Interviewer: The target is a 4'-phosphopantetheinyl transferase domain-containing protein from Prevotellaceae.

Target sequence: MPFLSTEHLAEDVSLGLWLLDEEEDFFFKNYPCLRDLQEKMTTIGSKQRRLEKLAARALLFEMTNNPDLHFSHNDSGKPLLEGYHVSVSHTKGMVALMLSKTREVAVDVEYESDRVGRIAHKFVNADETMPSNAHLLLAWCTKEAVFKYFSADNLLSYEIYLQSFDVEKCGVIVAKNTKRDISVTAHYSMLKGFALVYIY

Starting binder: SDEEAIREARALFEELLGAFSSSERERITWYMRRTLNKLSPAKAVALLKILLAEAAKSGVEAREEIMDDLKELIEYFQ

Co-folded model of the target and the binder:
Amino acid sequence: MPFLSTEHLAEDVSLGLWLLDEEEDFFFKNYPCLRDLQEKMTTIGSKQRRLEKLAARALLFEMTNNPDLHFSHNDSGKPLLEGYHVSVSHTKGMVALMLSKTREVAVDVEYESDRVGRIAHKFVNADETMPSNAHLLLAWCTKEAVFKYFSADNLLSYEIYLQSFDVEKCGVIVAKNTKRDISVTAHYSMLKGFALVYIY
Amino acid sequence: SDEEAIREARALFEELLGAFSSSERERITWYMRRTLNKLSPAKAVALLKILLAEAAKSGVEAREEIMDDLKELIEYFQ
């Protein structure tokens, strides 16, 4: 059984999660609207990437019940979807899709690992305190989500400042876009093996 | 200038080879697309094919994903 979770975060905001357990044939068998992607999949060398693209498309159908919607991309590579603000994120074994008809959204999902500590120097500002690996993972995930939320601003990780936060099973992180001098609230959940951050 | 854009794209490629996660690779490829749009499409594709060959020879863990990222960029400029 594939793991599929969908929920409304607000009346106008939905989030879908897919924990990958399937092979490619599962998607073509169970989602006829994906069958015209089969040729495109042959051009992608990574099996993981093929599965992630198929899962994202399956989530889109599950969340909209519209087989005619297709992702496109703007000139920067940001995913676009007719009639929706959209954000997509994937990591090893997980795909997240966030939709809204009315407001910008951003989502980032990251697989838990000790490696985030090795790259802390790339994204932690001198006046940000990250006392644990979980803080680092959430900070990374939050800065990636903020980058996507303000995609036109081309933010660098150091241009995003996080207020101090405690790590719980779920919570919020207040992030500042220093190019515009405005703050947003990022919501997070610590899932088994993953950190999930979203902004709406 | 073309030289500046090529230098910047090569620096981003080195970051891509060392990227921690799928989201970092995605963000780096967003930067690469913006940088490569400063070149003619033909020059962008020529550079990307060189980088693709370099990625194929690398020993990095995410080699296949990076090669797919570069192939997607090539498709965008063709």
């Amino acid at each position: 059984m594939p793991f599929l979770s969908t929920e409304h975060l607000a009346e106008d905001v939905s989030l879908g999660l897919w924990l990958l357990d399937e092979e490619e044939d599962f998607f073509f068998k169970n989602y006829p609207c994906l069958r015209d992607l089969q040729e495109k999949m042959t051009t992608i060398g990574s099996k993981q990437r093929r599965l992630e693209k198929l899962a994202a498309r399956a989530l889109l159908f599950e969340m909209t019940n519209n087989p005619d919607l297709h992702f496109s991309h703007n000139d920067s590579g940001k995913p676009l979807l007719e009639g929706y603000h959209v954000s997509v994120s994937h990591t090893k074994g997980m795909v997240a899709l966030m939709l809204s008809k009315t407001r910008e959204v951003a989502v980032d999902v990251e697989y838990e690992s000790d490696r985030v500590g090795r790259i802390a120097h790339k994204f932690v500002n001198a006046d940000e305190t990250m006392p644990s690996n979980a803080h680092l993972l959430l900070a990374w995930c939050t800065k990636e989500a903020v980058f996507k939320y303000f995609s036109a601003d081309n933010l660098l990780s150091y241009e995003i400042y996080l207020q101090s936060f405690d790590v719980e099973k779920c919570g919020v992180i207040v992030a500042k876009n220093t190019k515009r001098d405005i703050s947003v609230t990022a919501h997070y959940s610590m899932l088994k093996g993953f950190a999930l951050v979203y902004i709406y | 200038s073309d030289e500046e854009a090529i230098r910047e794209a090569r620096a981003l490629f080195e970051e891509l080879l060392g990227a921690f996660s799928s989201s970092e690779r995605e963000r780096i490829t967003w930067y690469m697309r913006r940088t490569l749009n400063k070149l003619s499409p033909a020059k962008a594709v020529a550079l990307l094919k060189i980088l693709l060959a370099e990625a194929a020879k690398s020993g990095v863990e995410a080699r296949e994903e990076i090669m797919d990222d570069l192939k997607e960029l090539i498709e965008y400029f063709q």

All structures and outcomes here are computed predictions, untested by experiment.

The first round is S23F+R33G+D68R. What do those binder residues touch?

Designer: S23 hydrogen-bonds to target E110, R33 lies along target D75 to G77, and D68 bonds to the target backbone at G45 and S46. The predicted effect is strongly negative. No reliable pose emerges, so crowding at 23 and charge reversal at 68 are only possible causes. The starting design stays.

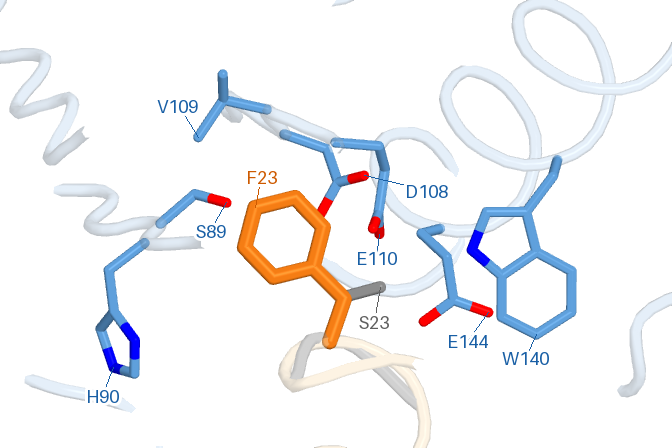
Binder S23F near target D108, E110 and E144, with the old side chain gray, the new one orange and target residues blue. Here and below, any dashes link polar atoms that lie close in one sampled model; only those that persist from model to model count as bonds in the text.

Interviewer: What about F20M+W30Q+R34K?

Designer: F20 sits among target R115, V116, I119 and W140. W30 covers target G77, K78, F147 and K148, and R34 hydrogen-bonds to target S76, S151 and N154. Predicted affinity is higher, making this the current lead. M20 keeps the same neighbors, Q30 meets target S76 and F147, and K34 rests against N154. Slimmer side chains may fit more easily, but no single mutation can be credited.

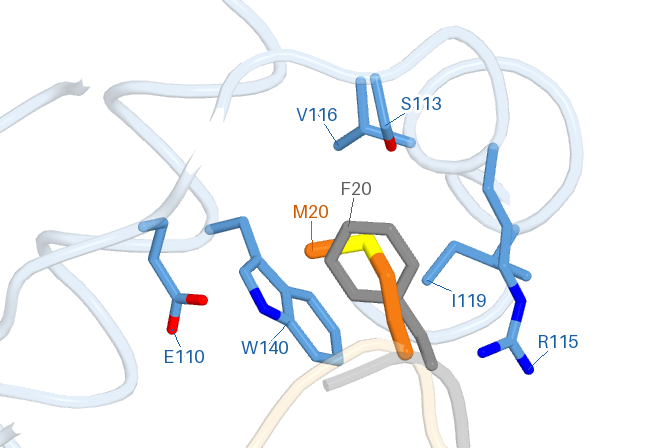
Binder F20M beside target R115, V116, I119 and W140.

Interviewer: And adding M20I+N37K?

Designer: M20 occupies that largely nonpolar patch, while N37 has no lasting target contact. The modelled interface improves, and both mutations join the current lead. I20 touches target R115, V116 and I119 and bonds to R115 through its backbone. K37 gains a salt bridge and a backbone hydrogen bond with target D75, though binder E72 loses its bridges to target R49 and K53. The new charge pair, the branched side chain or both may help.

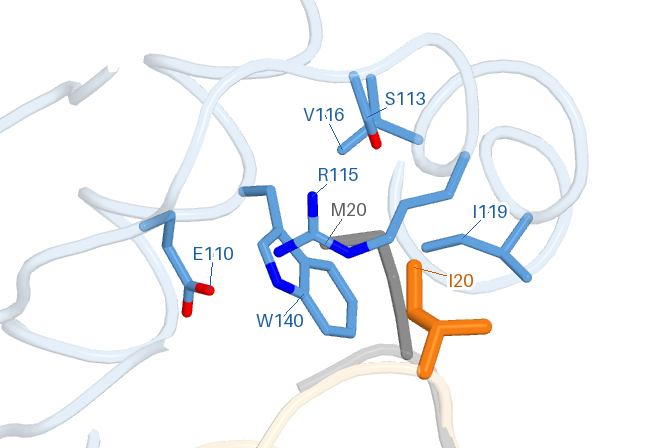
Binder M20I with target R115, V116 and I119.

Interviewer: How does R27K+K34S fare?

Designer: R27 lies against target E144 and F147, forming a salt bridge with E144, and K34 grazes target N154. There is a large predicted loss. K27 keeps the bridge but fits less closely against E144, S34 makes no stable contact, and binder Y31 loses target L155 and L156. Charge alone may not replace arginine's broad, flat tip, although K34S could contribute.

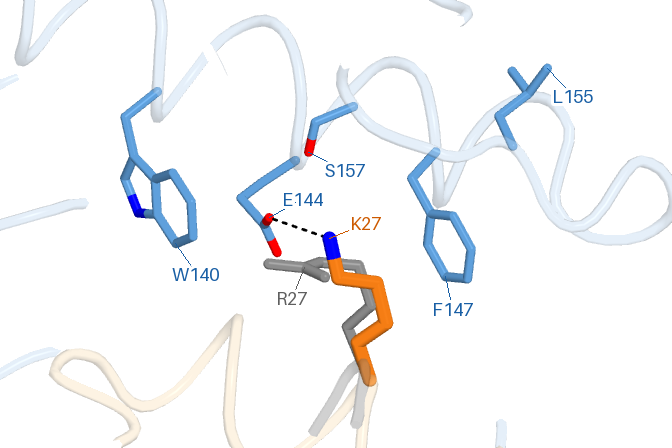
Binder R27K near target E144 and F147.

Interviewer: What happens with E26H+Q30Y+E65S?

Designer: E26 hydrogen-bonds to target H90, Q30 touches target F147, and E65 bonds to target S46 and R49. The combination is computed to be highly unfavorable. Y30 adds a hydrogen bond to target N154, but H26 only brushes H90, S65 loses S46, and binder Y31 loses target N154 and L156. The new contacts apparently fail to repay those given up.

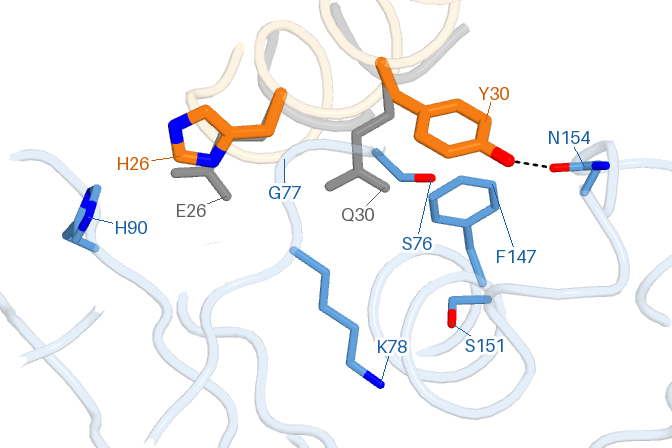
Binder Q30Y and E26H with target H90, F147 and N154.

Interviewer: And G18Q+Q30E+R33K?

Designer: G18 skims target K122, Q30 leans on target F147, and R33 touches target S76 while bonding to the backbone of D75. Predicted affinity is much lower. Q18 makes only glancing contacts, E30 shifts to target S76 and G77, and K33 has no steady partner. Binder Y31 also leaves F147. Uncovering that ring and losing the arginine's bond are both plausible costs.

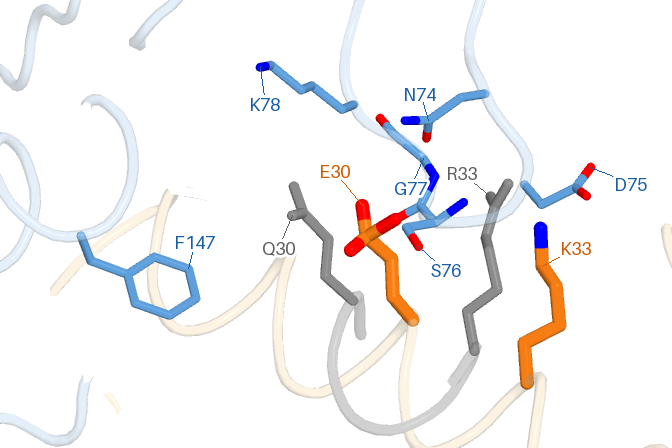
Binder Q30E and R33K near target D75, S76, G77 and F147.

Interviewer: What does S22Y+R27L+K34H do?

Designer: S22 and K34 lightly touch target H90 and N154, respectively, and R27 pairs with target E144. The modelled interface deteriorates sharply, leaving no trustworthy pose. Leucine cannot form the salt bridge, which may matter, but there are no contacts to confirm it.

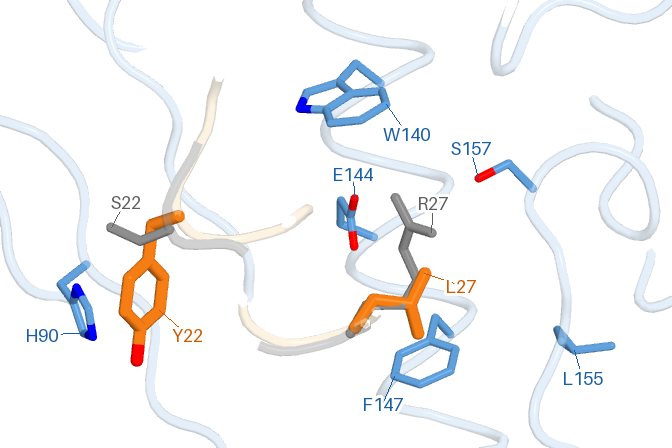
Binder R27L and S22Y with target H90, E144 and F147.

Interviewer: How about Q30R+K34R+K37N?

Designer: On the target, Q30 meets F147, K34 just reaches N154, and K37 pairs with D75. The prediction is essentially unchanged, so the current lead stays. R30 spans target G77, K78 and F147, R34 settles against N154, and N37 lets go of D75. Added contact may offset the lost salt bridge.

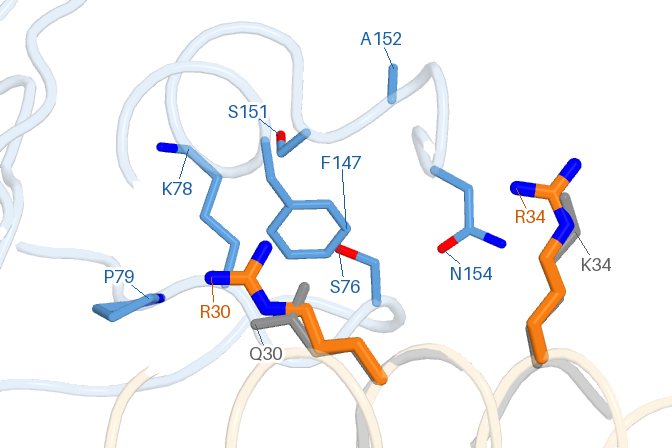
Binder Q30R and K34R beside target K78, F147 and N154.

Interviewer: This round brings Y31F+E64N+E65Q. What changes?

Designer: Y31 contacts target F147, N154 and L156 and bonds to the backbone of L155. Both glutamates touch target S46. Predicted affinity holds about level, and the mutations are not kept. F31 retains F147 and N154, N64 stays on S46, Q65 bonds to target Q48, and binder E72 regains its salt bridges. The tyrosine hydroxyl and these two charges seem dispensable, at least in this combination.

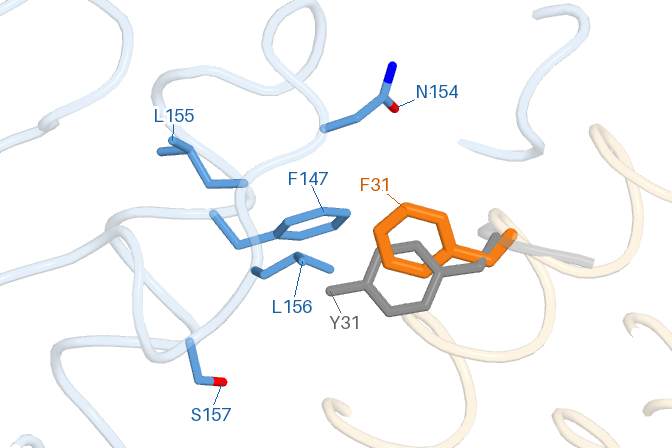
Binder Y31F with target F147, N154, L155 and L156.

Interviewer: What of I20E+Y31R?

Designer: I20 nestles against target R115, V116 and I119, and Y31 against target F147, N154 and L156. The predicted effect is strongly negative. E20 gains a salt bridge to target R118 but loses V116, while R31 keeps only the bond to target L155. Charged side chains probably replace this nonpolar contact poorly, though their shares of the loss are unknown.

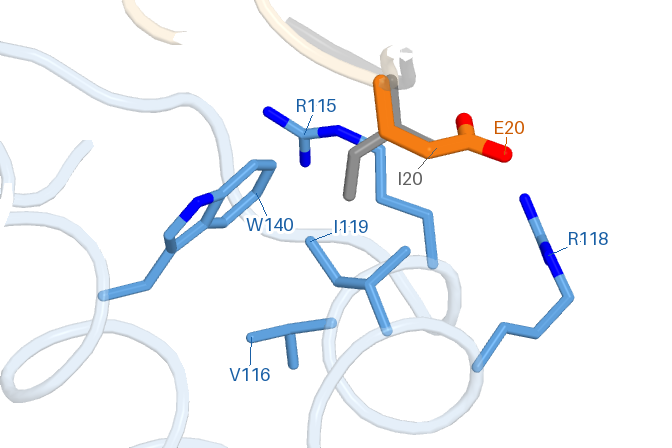
Binder I20E near target R115, V116, R118 and I119.

Interviewer: And S21A+E24A+D68N?

Designer: S21 skirts target E110, R115 and W140, and E24 rests on W140. D68 touches target I44 and R49 and bonds to the G45 and S46 backbone. The result is a large predicted loss, without a dependable pose. Aspartate suits backbone NH groups near an arginine, so neutralizing it may hurt, but the cause is unresolved.

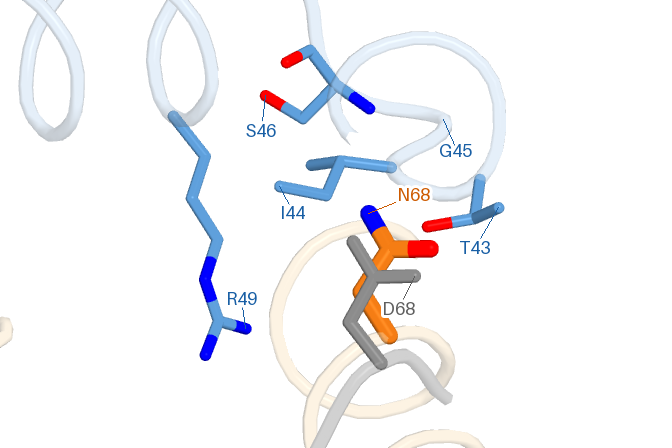
Binder D68N beside target I44, G45, S46 and R49.

Interviewer: Where does I20L+E26F land?

Designer: I20 sits by target R115, V116 and I119, and E26 bonds to target H90. The computed effect is about neutral, and the current lead is retained. L20 keeps R115 and I119, while F26 reaches target G77, F147 and K148. Leucine preserves the nonpolar character, and the ring's contacts may compensate for the missing hydrogen bond.

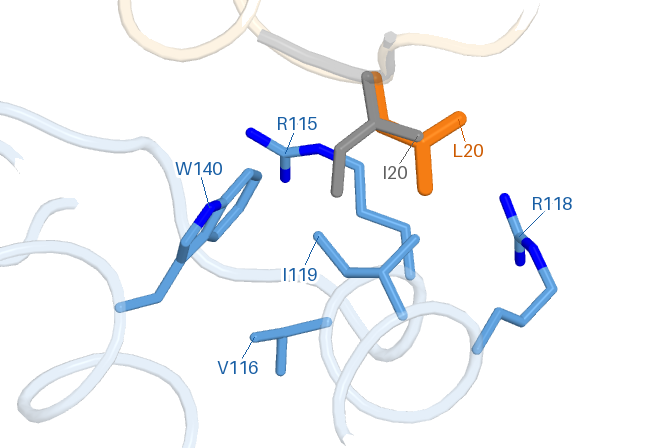
Binder I20L with target R115, V116 and I119.

Interviewer: What follows from R27E+Y31I+D68M?

Designer: R27 pairs with target E144, Y31 lies against target F147, and D68 holds the target's G45 and S46 loop. This set is computed to be very unfavorable. The binder cannot be placed with confidence, but an acid facing E144 would be expected to repel it, and methionine cannot reproduce aspartate's hydrogen bonds.

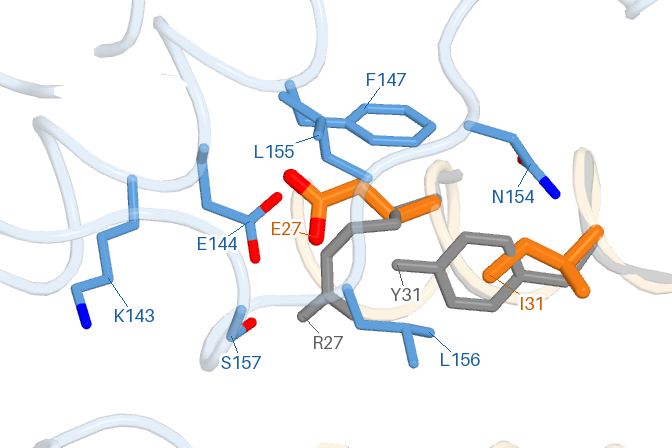
Binder R27E and Y31I near target E144, F147 and N154.

Interviewer: And R27Q+R33K+E72Q?

Designer: R27 bridges to target E144, R33 bonds to target D75, and E72 has faint contact with target R49 and K53. Predicted affinity is far lower, and no convincing pose remains. Removing both arginines is a plausible cause, though E72Q cannot be excluded.

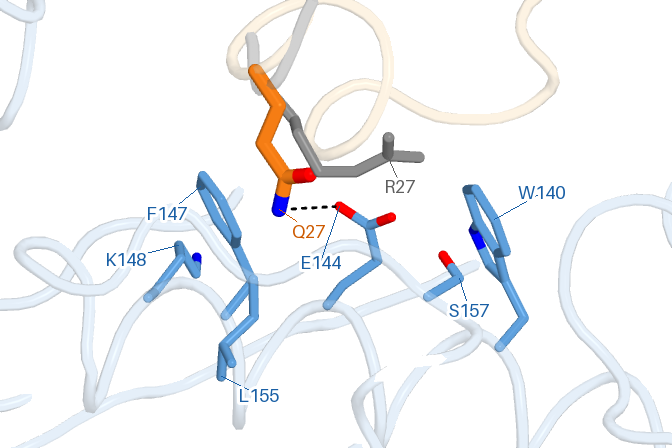
Binder R27Q with target E144 and F147.

Interviewer: How does A11R+Q30M+P41G compare?

Designer: A11 and P41 have no regular target partners, and Q30 touches target F147. There is no appreciable predicted change, so nothing carries forward. R11 and G41 remain out of steady contact, while M30 meets target K78 and F147. Methionine seems able to do glutamine's job against the ring.

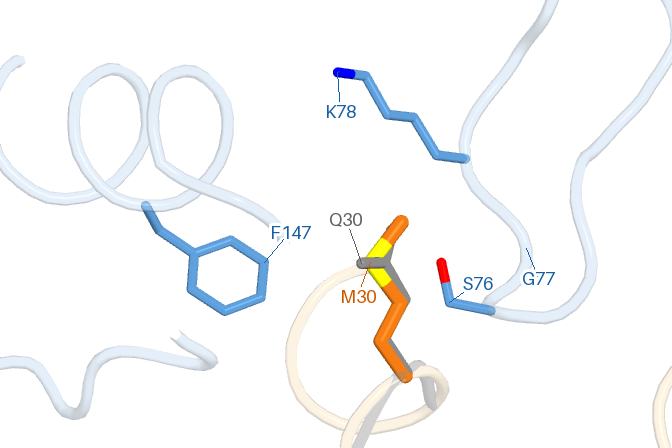
Binder Q30M beside target K78 and F147.

Interviewer: What about R33G+D69E?

Designer: R33 engages target D75 and S76, and D69 forms a salt bridge with target R49. The modelled interface deteriorates greatly. G33 loses those contacts, and although E69 keeps the bridge, binder E65 loses its backbone bond to R49. Glycine removes a side chain and may loosen the helix, while the longer acid may disturb its neighbors.

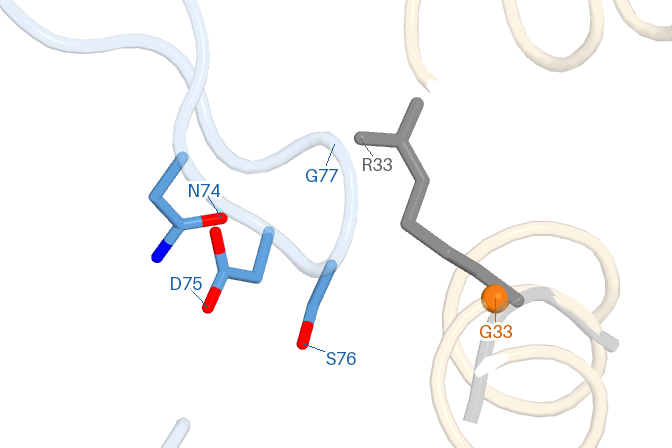
Binder R33G near target D75, S76 and G77.

Interviewer: And S23H+R33N?

Designer: In the current lead, S23 bonds to target D108 and touches E144, while R33 reaches the backbone of target D75. A large predicted loss follows, with no credible pose to explain it. Histidine may be too bulky for the serine's niche, and asparagine too short to reach D75.

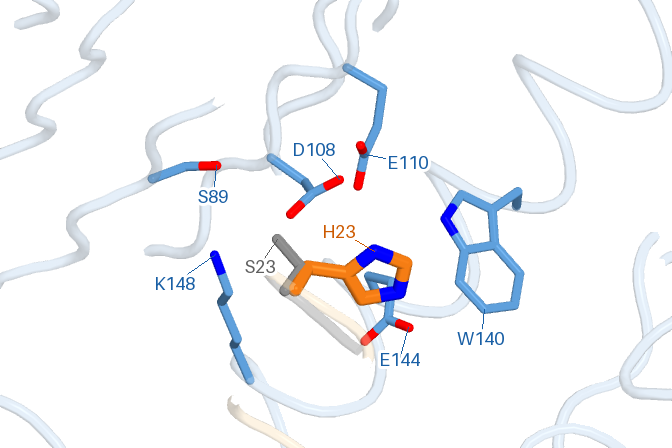
Binder S23H with target D108, E110 and E144.

Interviewer: What is predicted for E24R+R27K+E65Y?

Designer: On the target, E24 touches W140, R27 engages E144 and F147, and E65 bonds to S46 and R49. The predicted effect is heavily negative. The pose is too uncertain to read, but the result fits a preference for arginine at 27, and R24 might also repel nearby target K122.

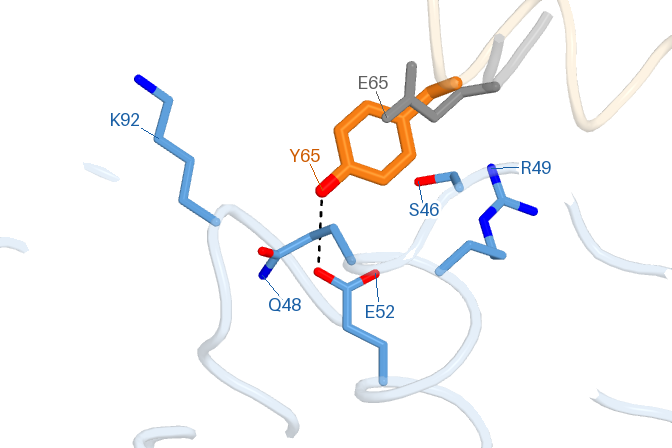
Binder E65Y near target S46, Q48 and R49.

Interviewer: Which design comes out best overall?

Designer: The one from the third round, carrying F20I+W30Q+R34K+N37K relative to the start. Its predicted gain over the start is large, and its interface is modelled with confidence.

Final binder: SDEEAIREARALFEELLGAISSSERERITQYMRKTLKKLSPAKAVALLKILLAEAAKSGVEAREEIMDDLKELIEYFQ

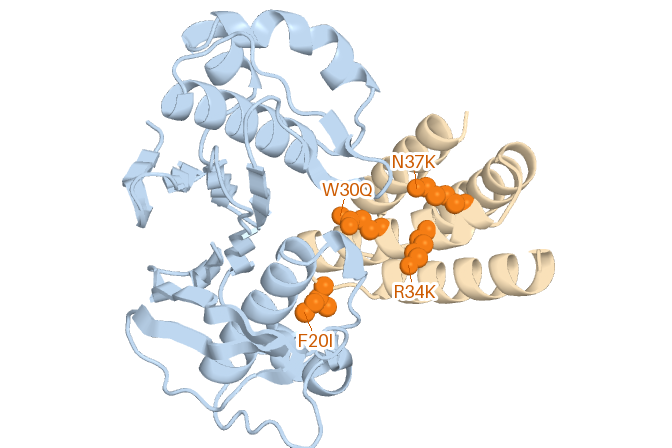
The whole final complex, with the target pale blue, the binder pale orange and side chains that differ from the start as orange spheres.

Interviewer: So what does this target want from a binder?

Designer: The predictions favor a nonpolar residue, such as isoleucine or leucine, at binder position 20 against target R115 and I119. Along the binder's second helix, they favor a small hydrogen-bonding residue at 23 near target D108, arginine at 27 against target E144, an aromatic ring at 31 on target F147, and arginine at 33 by target D75. Lysine at 37 adds a salt bridge there but appears replaceable, and position 30 accepts glutamine, methionine or arginine. On the fourth helix, aspartates at 68 and 69 suit the target's G45 and S46 backbone and its R49.

The predictions argue against bulk at binder position 23, replacing R27, R33 or D68, and putting charges at 20 and 31 together. Each of those accompanies a large predicted loss, though always in a set of mutations, so the individual preferences remain inferences.